Engineer: The target is the head decoration protein from Pseudomonadota: MAAITADRNTPIRAAEDFEYPVDAGKKIYAGALVVVDTVDNLAKPAVTATTGRCVGVAQALADNSAGADGDVTVKVRRGCFLFKNSAAGDLVDLGDVGLDCYIVDDQTVAKTNGTNTRSVAGKVRDVDADGVWVEI

The starting design is this 69-residue minibinder: SLYAYLRDRLMAAFRREYAGVFSEEELNAIDAYFRDGADLSPVGANFSEEQIRIFRELKAEMNEARRAA

The predicted pose of the binder on its target:
Amino acid sequence: MAAITADRNTPIRAAEDFEYPVDAGKKIYAGALVVVDTVDNLAKPAVTATTGRCVGVAQALADNSAGADGDVTVKVRRGCFLFKNSAAGDLVDLGDVGLDCYIVDDQTVAKTNGTNTRSVAGKVRDVDADGVWVEI
Amino acid sequence: SLYAYLRDRLMAAFRREYAGVFSEEELNAIDAYFRDGADLSPVGANFSEEQIRIFRELKAEMNEARRAA
């Protein structure tokens, strides 16, 4: 392996839409927060776990509940999305704007990493009565 | 079902072969993952590189079992 020694035409694409193979036995609803799990490199609905890498929001139902790994793919979109807020010490507020927030489940985010139990969802961009606007 | 039978046989063989590599807690989590769709966390977060490789081999066998069923 070596560094380049001449100019390179690096391919380019839009950074909004991506498609990932879905874990065997999983069902990912449209609108769900999606992770790719570092243990097996498969897409899963976001849950409280430390091995999830947030990849965006599912654009359509991806139902692999009866399939093997990758029999179904999920199309995800990156962007700024509204999720449910948590409560009490995990409530995201305007003081958190610009900081990471953390995955609780596939529709809910939290202020803290839950004492190292949660994966990052994305950056907090705004908070209102309806929830947390998260840039992924 | 045929998949459930094959899955359970594969898991039993896996427990016997890899009892020296995975703890009982880790084996139980892997079993629940295949049986019930349970999340591997927290045990999966702590898998070594070798454990990840072995787990992915088991996933490949389970995928074959799902397709055969």

Where does it sit?

Analyst: Mostly on target loops, around D23 to K26, T38 to D40, V47 to T51 and G67 to D71. The binder's third helix supplies most contacts, including F55 against target V39 and K59 in salt bridges with target D23, D40 and D69. Nothing here has been made or assayed, so all structures and outcomes are predictions.

Engineer: The first variant is L40N/R56Y/R67L. Binder L40 grazes target V39, R56 hydrogen-bonds to the target's T38 and V39 backbone, and R67 packs against target A68 and pairs with D71. What happens?

Analyst: It is predicted to be very damaging, and no reliable pose emerges. Removing both arginines may cost polar contacts that orient the helix, though the changes can't be separated.

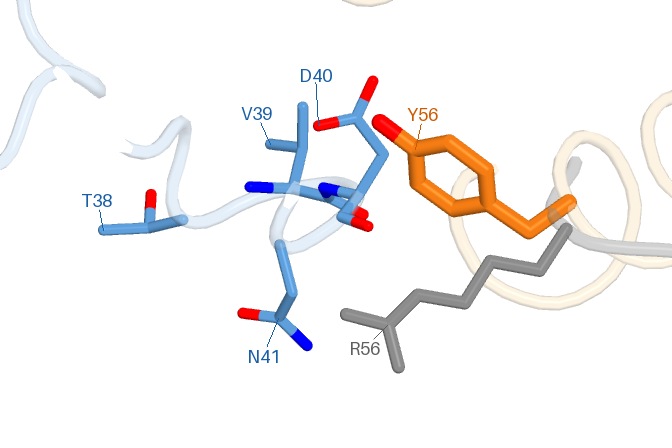
R56Y near target T38, V39 and D40, with the old side chain gray, the new one orange and target residues blue. Here and below, any dashes link polar atoms that lie close in one sampled model; a bond that most other predictions lack is treated as absent in the text.

Engineer: Back to the start, with D39P/A45E/N63E. Binder D39 lies near the like-charged target D37, and A45 brushes target T50 and T51. N63 rests on target A68 and D69, hydrogen-bonding to D69's backbone and side chain.

Analyst: The modelled interface deteriorates sharply, leaving the binder's placement uncertain. One suspect is the glutamate at 63, which would bring negative charge up to target D69.

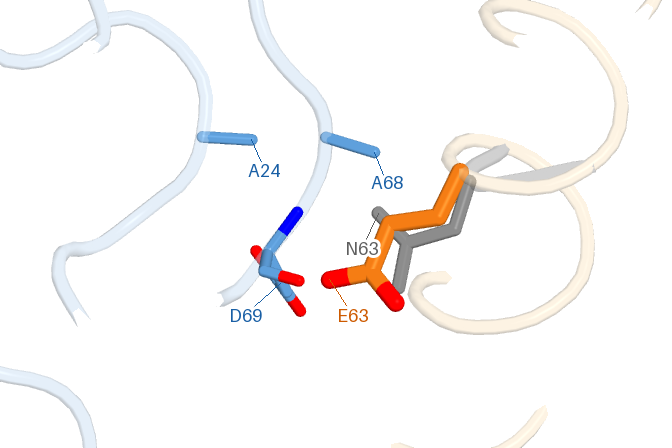
N63E, overlaid on the earlier pose, with target A24, A68 and D69.

Engineer: What about Y33F/R67V? Binder Y33, in the second helix, packs against target D23 and hydrogen-bonds to it. R67 meets target A68 and D71.

Analyst: That comes out far behind in the prediction, with no dependable pose. Phenylalanine lacks the hydroxyl and valine the charge, so each plausibly abandons a target aspartate.

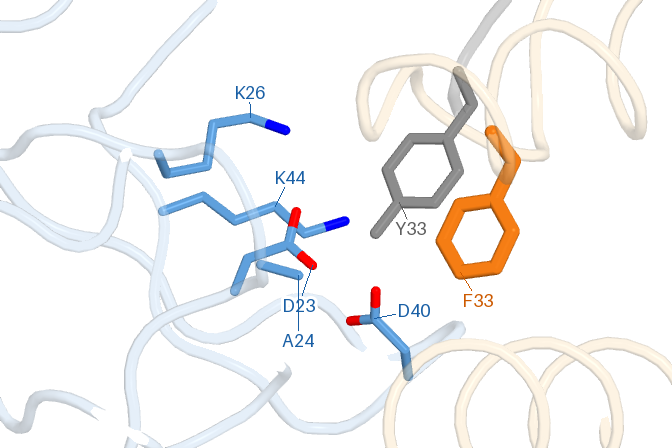
Y33F, overlaid on the earlier pose, near target D23, K26 and D40.

Engineer: And S41A/N63E? The binder's loop residue S41 lies against target A49, and N63 bonds to target D69.

Analyst: The modelled interaction gets much weaker, and the docking is unresolved. N63E now appears in failures with different partners, which strengthens the suspicion without isolating it.

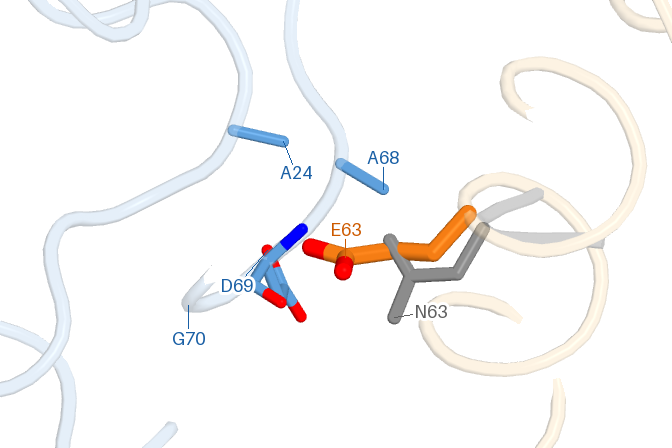
N63E, overlaid on the earlier pose, beside target A68, D69 and G70.

Engineer: Next is L40V/I52H/R56L. Binder L40 and I52 only skim target V39, while R56 bonds to the backbone of target T38 and V39.

Analyst: The modelled interface improves greatly, and this becomes the incumbent. H52 hydrogen-bonds to the target's V39 backbone, L56 lightly touches target V39 and D40, and V40 has no lasting contact. Binder P42 now packs against target V47 and A49, while S41 leaves A49. Histidine may take over the arginine's backbone bonding, but the credit belongs to the set.

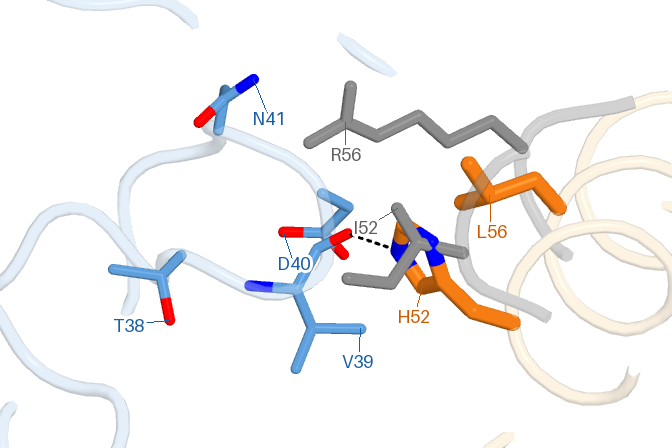
R56L and I52H with target T38, V39, D40 and N41.

Engineer: On that incumbent, consider H52V/N63K. Binder H52 bonds to the target's V39 backbone, and N63 to target D69.

Analyst: The pair is predicted to destabilize the complex severely, and no pose is trustworthy. Valine's side chain cannot hydrogen-bond. Lysine complements an aspartate's charge, but may be too long to reproduce asparagine's bonds.

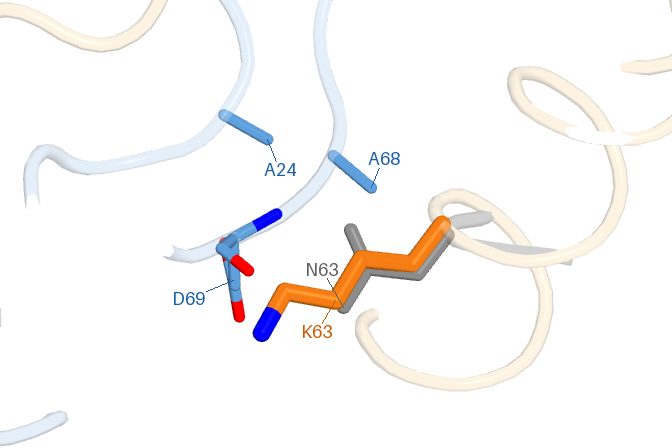
N63K, overlaid on the earlier pose, with target A24, A68 and D69.

Engineer: How does Y33L/A38G/P42D fare? Binder Y33 bonds to target D23, A38 grazes target G25, and P42 sits against target V47 and A49.

Analyst: It comes out well behind in the prediction. L33 loses steady contact, G38 just brushes target K26, and D42 only skims target T48 and A49. Binder S41 gains packing and a hydrogen bond with target T51, but binder D39 again nears target D37. The lost tyrosine bond and proline packing probably outweigh that gain.

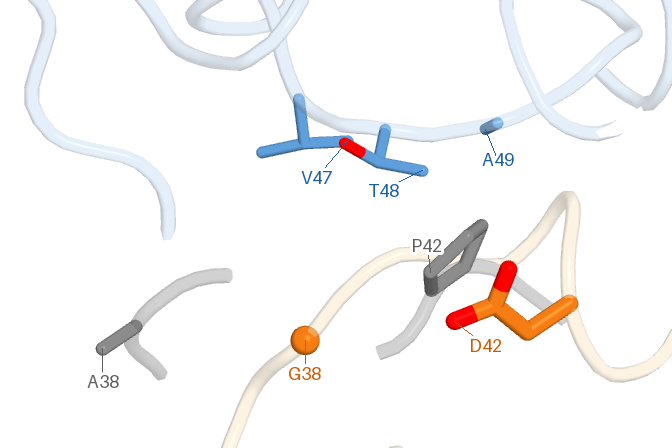
P42D and A38G, with target V47, T48 and A49.

Engineer: What does R66P do alone? Binder R66 packs against target A24 and A68.

Analyst: It is predicted to be highly damaging, with no credible pose. Proline lacks arginine's reach and has no backbone NH for helical bonding, so lost packing, a distorted helix end or both could be responsible.

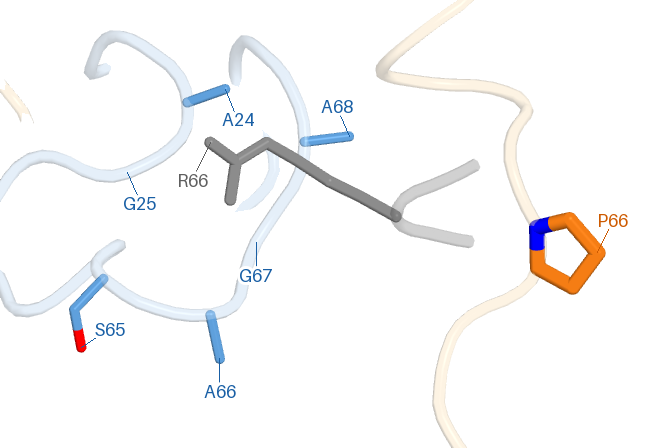
R66P, overlaid on the earlier pose, near target A24, G67 and A68.

Engineer: Then Y33F/D39E/R67F. Binder Y33 bonds to target D23, D39 has no persistent partner, and R67 meets target A68 and D71.

Analyst: The modelled interaction gets far weaker, and the binder finds no settled position. Aromatic rings supply bulk, but can replace neither the hydroxyl's bond nor the salt bridge, which may explain it.

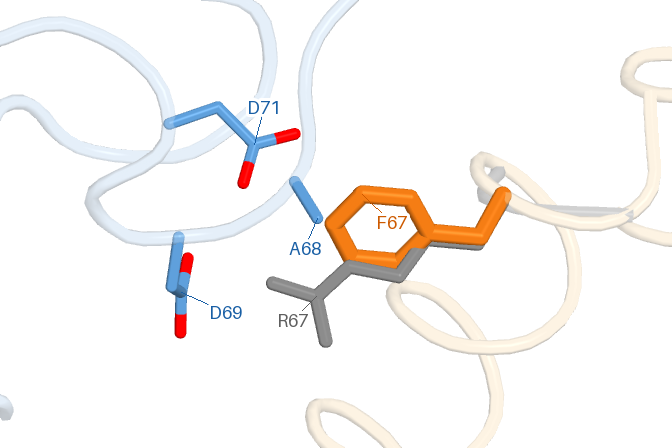
R67F, overlaid on the earlier pose, with target A68, D69 and D71.

Engineer: And Y33L/R67K, where the same binder tyrosine and arginine face target D23 and D71?

Analyst: The modelled interface deteriorates badly, and the pose is unreliable. Lysine keeps the positive charge, yet that isn't enough alongside L33. The cause could be the missing tyrosine, the loss of arginine's broad hydrogen-bonding tip, or both.

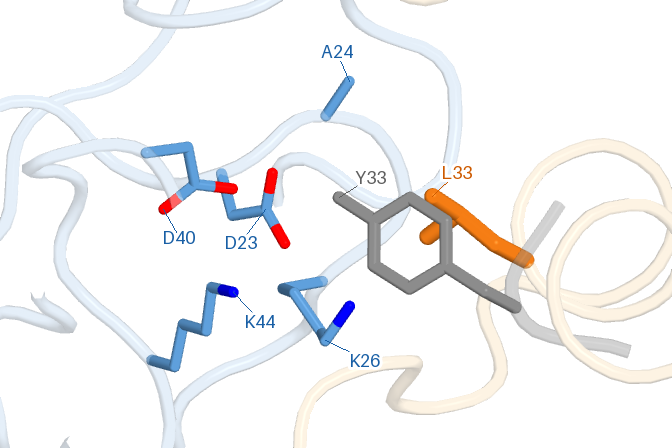
Y33L near target D23, A24, K26 and D40.

Engineer: What about G37P? Binder G37 is a loop residue in faint contact with target G25 and K26.

Analyst: It is predicted to be advantageous and becomes the incumbent. P37 itself only brushes target G25, but binder L56 now packs against target D40, and R67 adds a hydrogen bond to the target's D69 backbone. Proline restricts the backbone far more than glycine does, so a stiffer loop may seat the whole binder better.

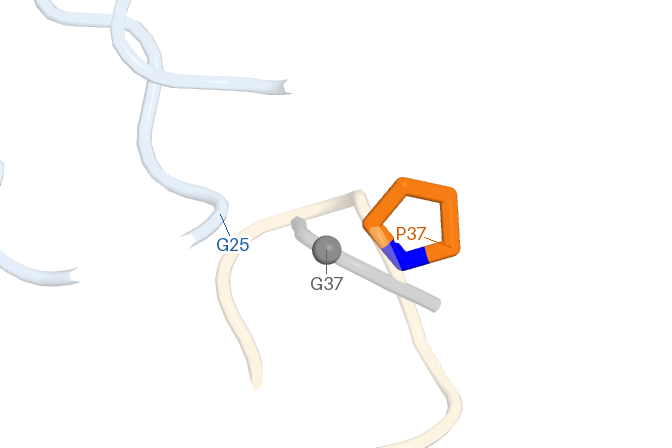
G37P beside target G25.

Engineer: From there, P37Q/R66Y. Binder P37 grazes target G25, and R66 lies against target A24 and A68.

Analyst: That is predicted to destabilize the complex greatly, and no clear pose remains. Glutamine presumably frees the loop again, while a rigid ring may fit the alanines less well than arginine's flexible chain.

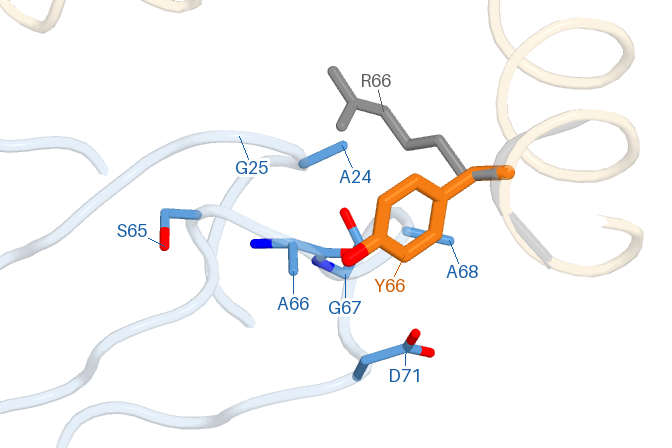
R66Y, overlaid on the earlier pose, near target A24, G67 and A68.

Engineer: Next, N63S/R67Y. Both binder residues pack against target A68 and hydrogen-bond to D69, and R67 also pairs with target D71.

Analyst: It falls far behind in the prediction, without a convincing placement. Both replacements can hydrogen-bond, but serine may be too short to do asparagine's job, and tyrosine has no positive charge for target D71.

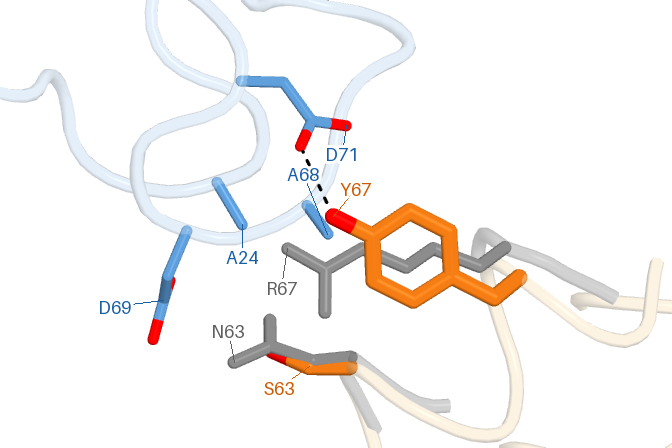
R67Y and N63S with target A24, A68, D69 and D71.

Engineer: How about D39G/R67Q? Binder D39 skims target K26, and R67 engages target A68, D69 and D71.

Analyst: The modelled interaction gets much weaker. G39 lightly touches target K26 and V47. Q67 still packs against target A68, but the D69 backbone bond and D71 salt bridge are gone. That suggests packing alone is insufficient at 67, though glycine may also loosen the loop.

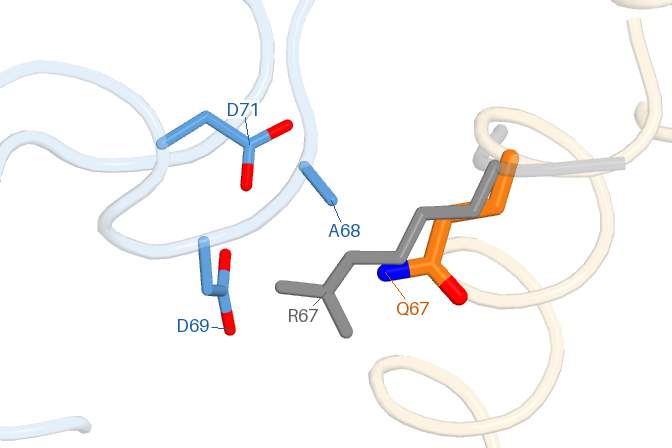
R67Q with target A68, D69 and D71.

Engineer: Now D39P/L56R/N63D. Binder D39 grazes target K26, L56 rests on target D40, and N63 bonds to target D69.

Analyst: The combination is predicted to be severely damaging, and its docking is uncertain. Aspartate matches asparagine's shape, but swaps a hydrogen-bond donor for negative charge beside target D69. That is a likely cause, and restoring the starting R56 doesn't rescue the variant.

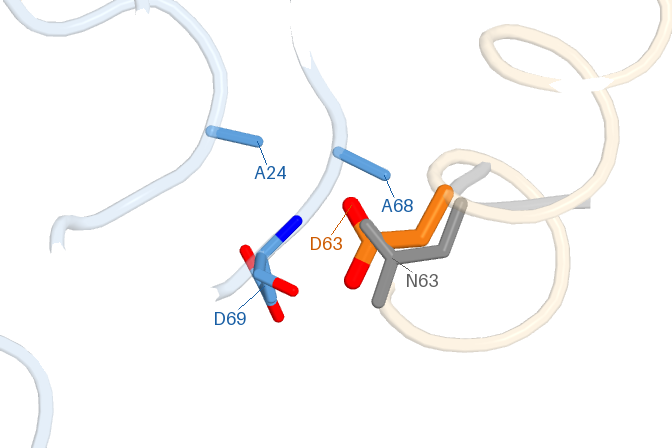
N63D, overlaid on the earlier pose, with target A24, A68 and D69.

Engineer: And D39S/L56A/R66A? Binder D39 brushes target K26, L56 packs against target D40, and R66 against target A24 and A68.

Analyst: The modelled interface deteriorates heavily, with no pose to rely on. Alanine suits helices, so lost packing at 56 and 66 seems likelier than a broken helix, although the loop change may contribute.

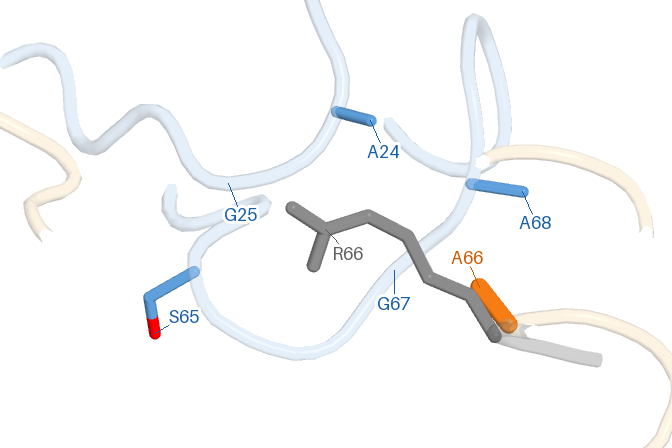
R66A near target A24, G67 and A68.

Engineer: What of Y33V/N63D? Binder Y33 bonds to target D23, and N63 to target D69.

Analyst: It is predicted to destabilize the complex markedly, and the binding position is undefined. Both changes remove a side-chain donor facing a target aspartate, and D63 probably adds repulsion.

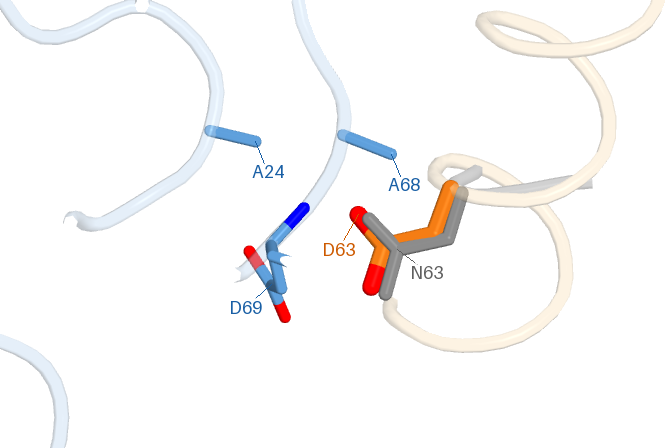
N63D, overlaid on the earlier pose, beside target A24, A68 and D69.

Engineer: Next is V40L/H52K. Binder V40 has no lasting contact, while H52 packs against target V39 and bonds to its backbone.

Analyst: This comes out ahead in the prediction and is the new incumbent. L40 packs against target K26, P45 and V47. K52 keeps the packing on target V39 and bonds to the T38 backbone instead. Leucine's extra reach probably helps, though lysine may share the credit. The same leucine made little contact in the starting design, so its role seems to depend on its surroundings.

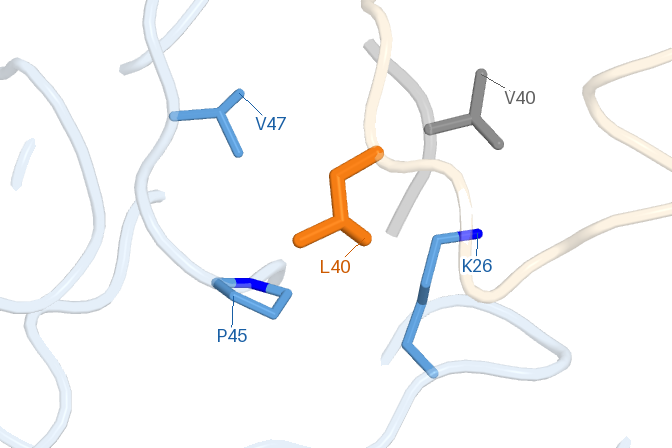
V40L with target K26, P45 and V47.

Engineer: And Y33K/R67W on that? Binder Y33 packs against and bonds to target D23, and R67 engages target A68, D69 and D71.

Analyst: The modelled interaction gets far weaker, and no firm pose appears. Lysine could pair with target D23 but lacks the ring, and tryptophan cannot form the salt bridge to D71. Either loss might matter.

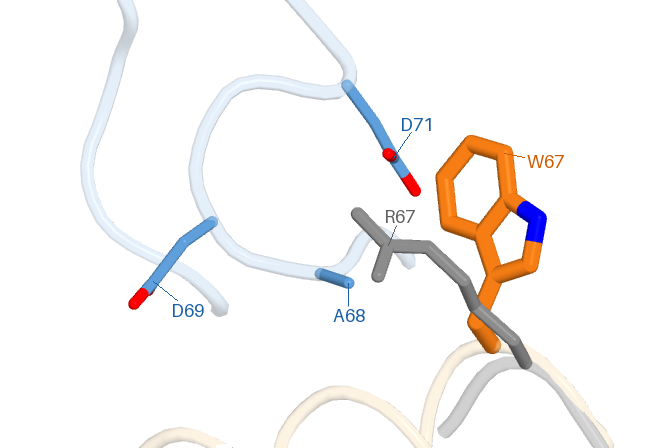
R67W, overlaid on the earlier pose, with target A68, D69 and D71.

Engineer: Which design is best overall?

Analyst: The one from V40L/H52K, which differs from the start by G37P/I52K/R56L. It comes out far ahead of the start in the prediction, with a confidently modelled interface: SLYAYLRDRLMAAFRREYAGVFSEEELNAIDAYFRDPADLSPVGANFSEEQKRIFLELKAEMNEARRAA

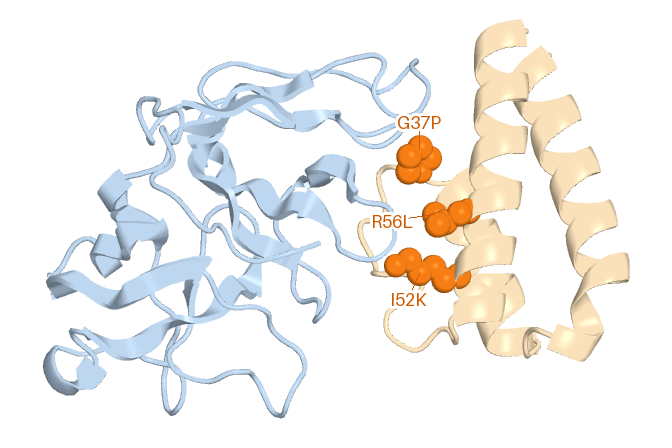
The final complex, with the target pale blue, the binder pale orange and side chains that differ from the start as orange spheres.

Engineer: So what does this target want from a binder?

Analyst: The predictions favor hydrogen-bond donors and positive charge facing its aspartates: binder Y33 at target D23, N63 at D69, and R67 at D69 and D71. Every variant altering those positions is predicted to be much worse, though always with other changes present. Binder K59 bridges target D23, D40 and D69, and F55 covers target V39, but neither is varied.

They also favor a long side chain at binder 66 against target A24 and A68, a donor at 52 for the target's T38 or V39 backbone, and leucine at 56 against target D40. In the binder's loop, they favor proline at 37 by target G25, leucine at 40 against target K26, P45 and V47, and proline at 42 on target A49. They argue against acids at 63, proline at 66, and trading the polar tips at 33 and 67 for nonpolar bulk.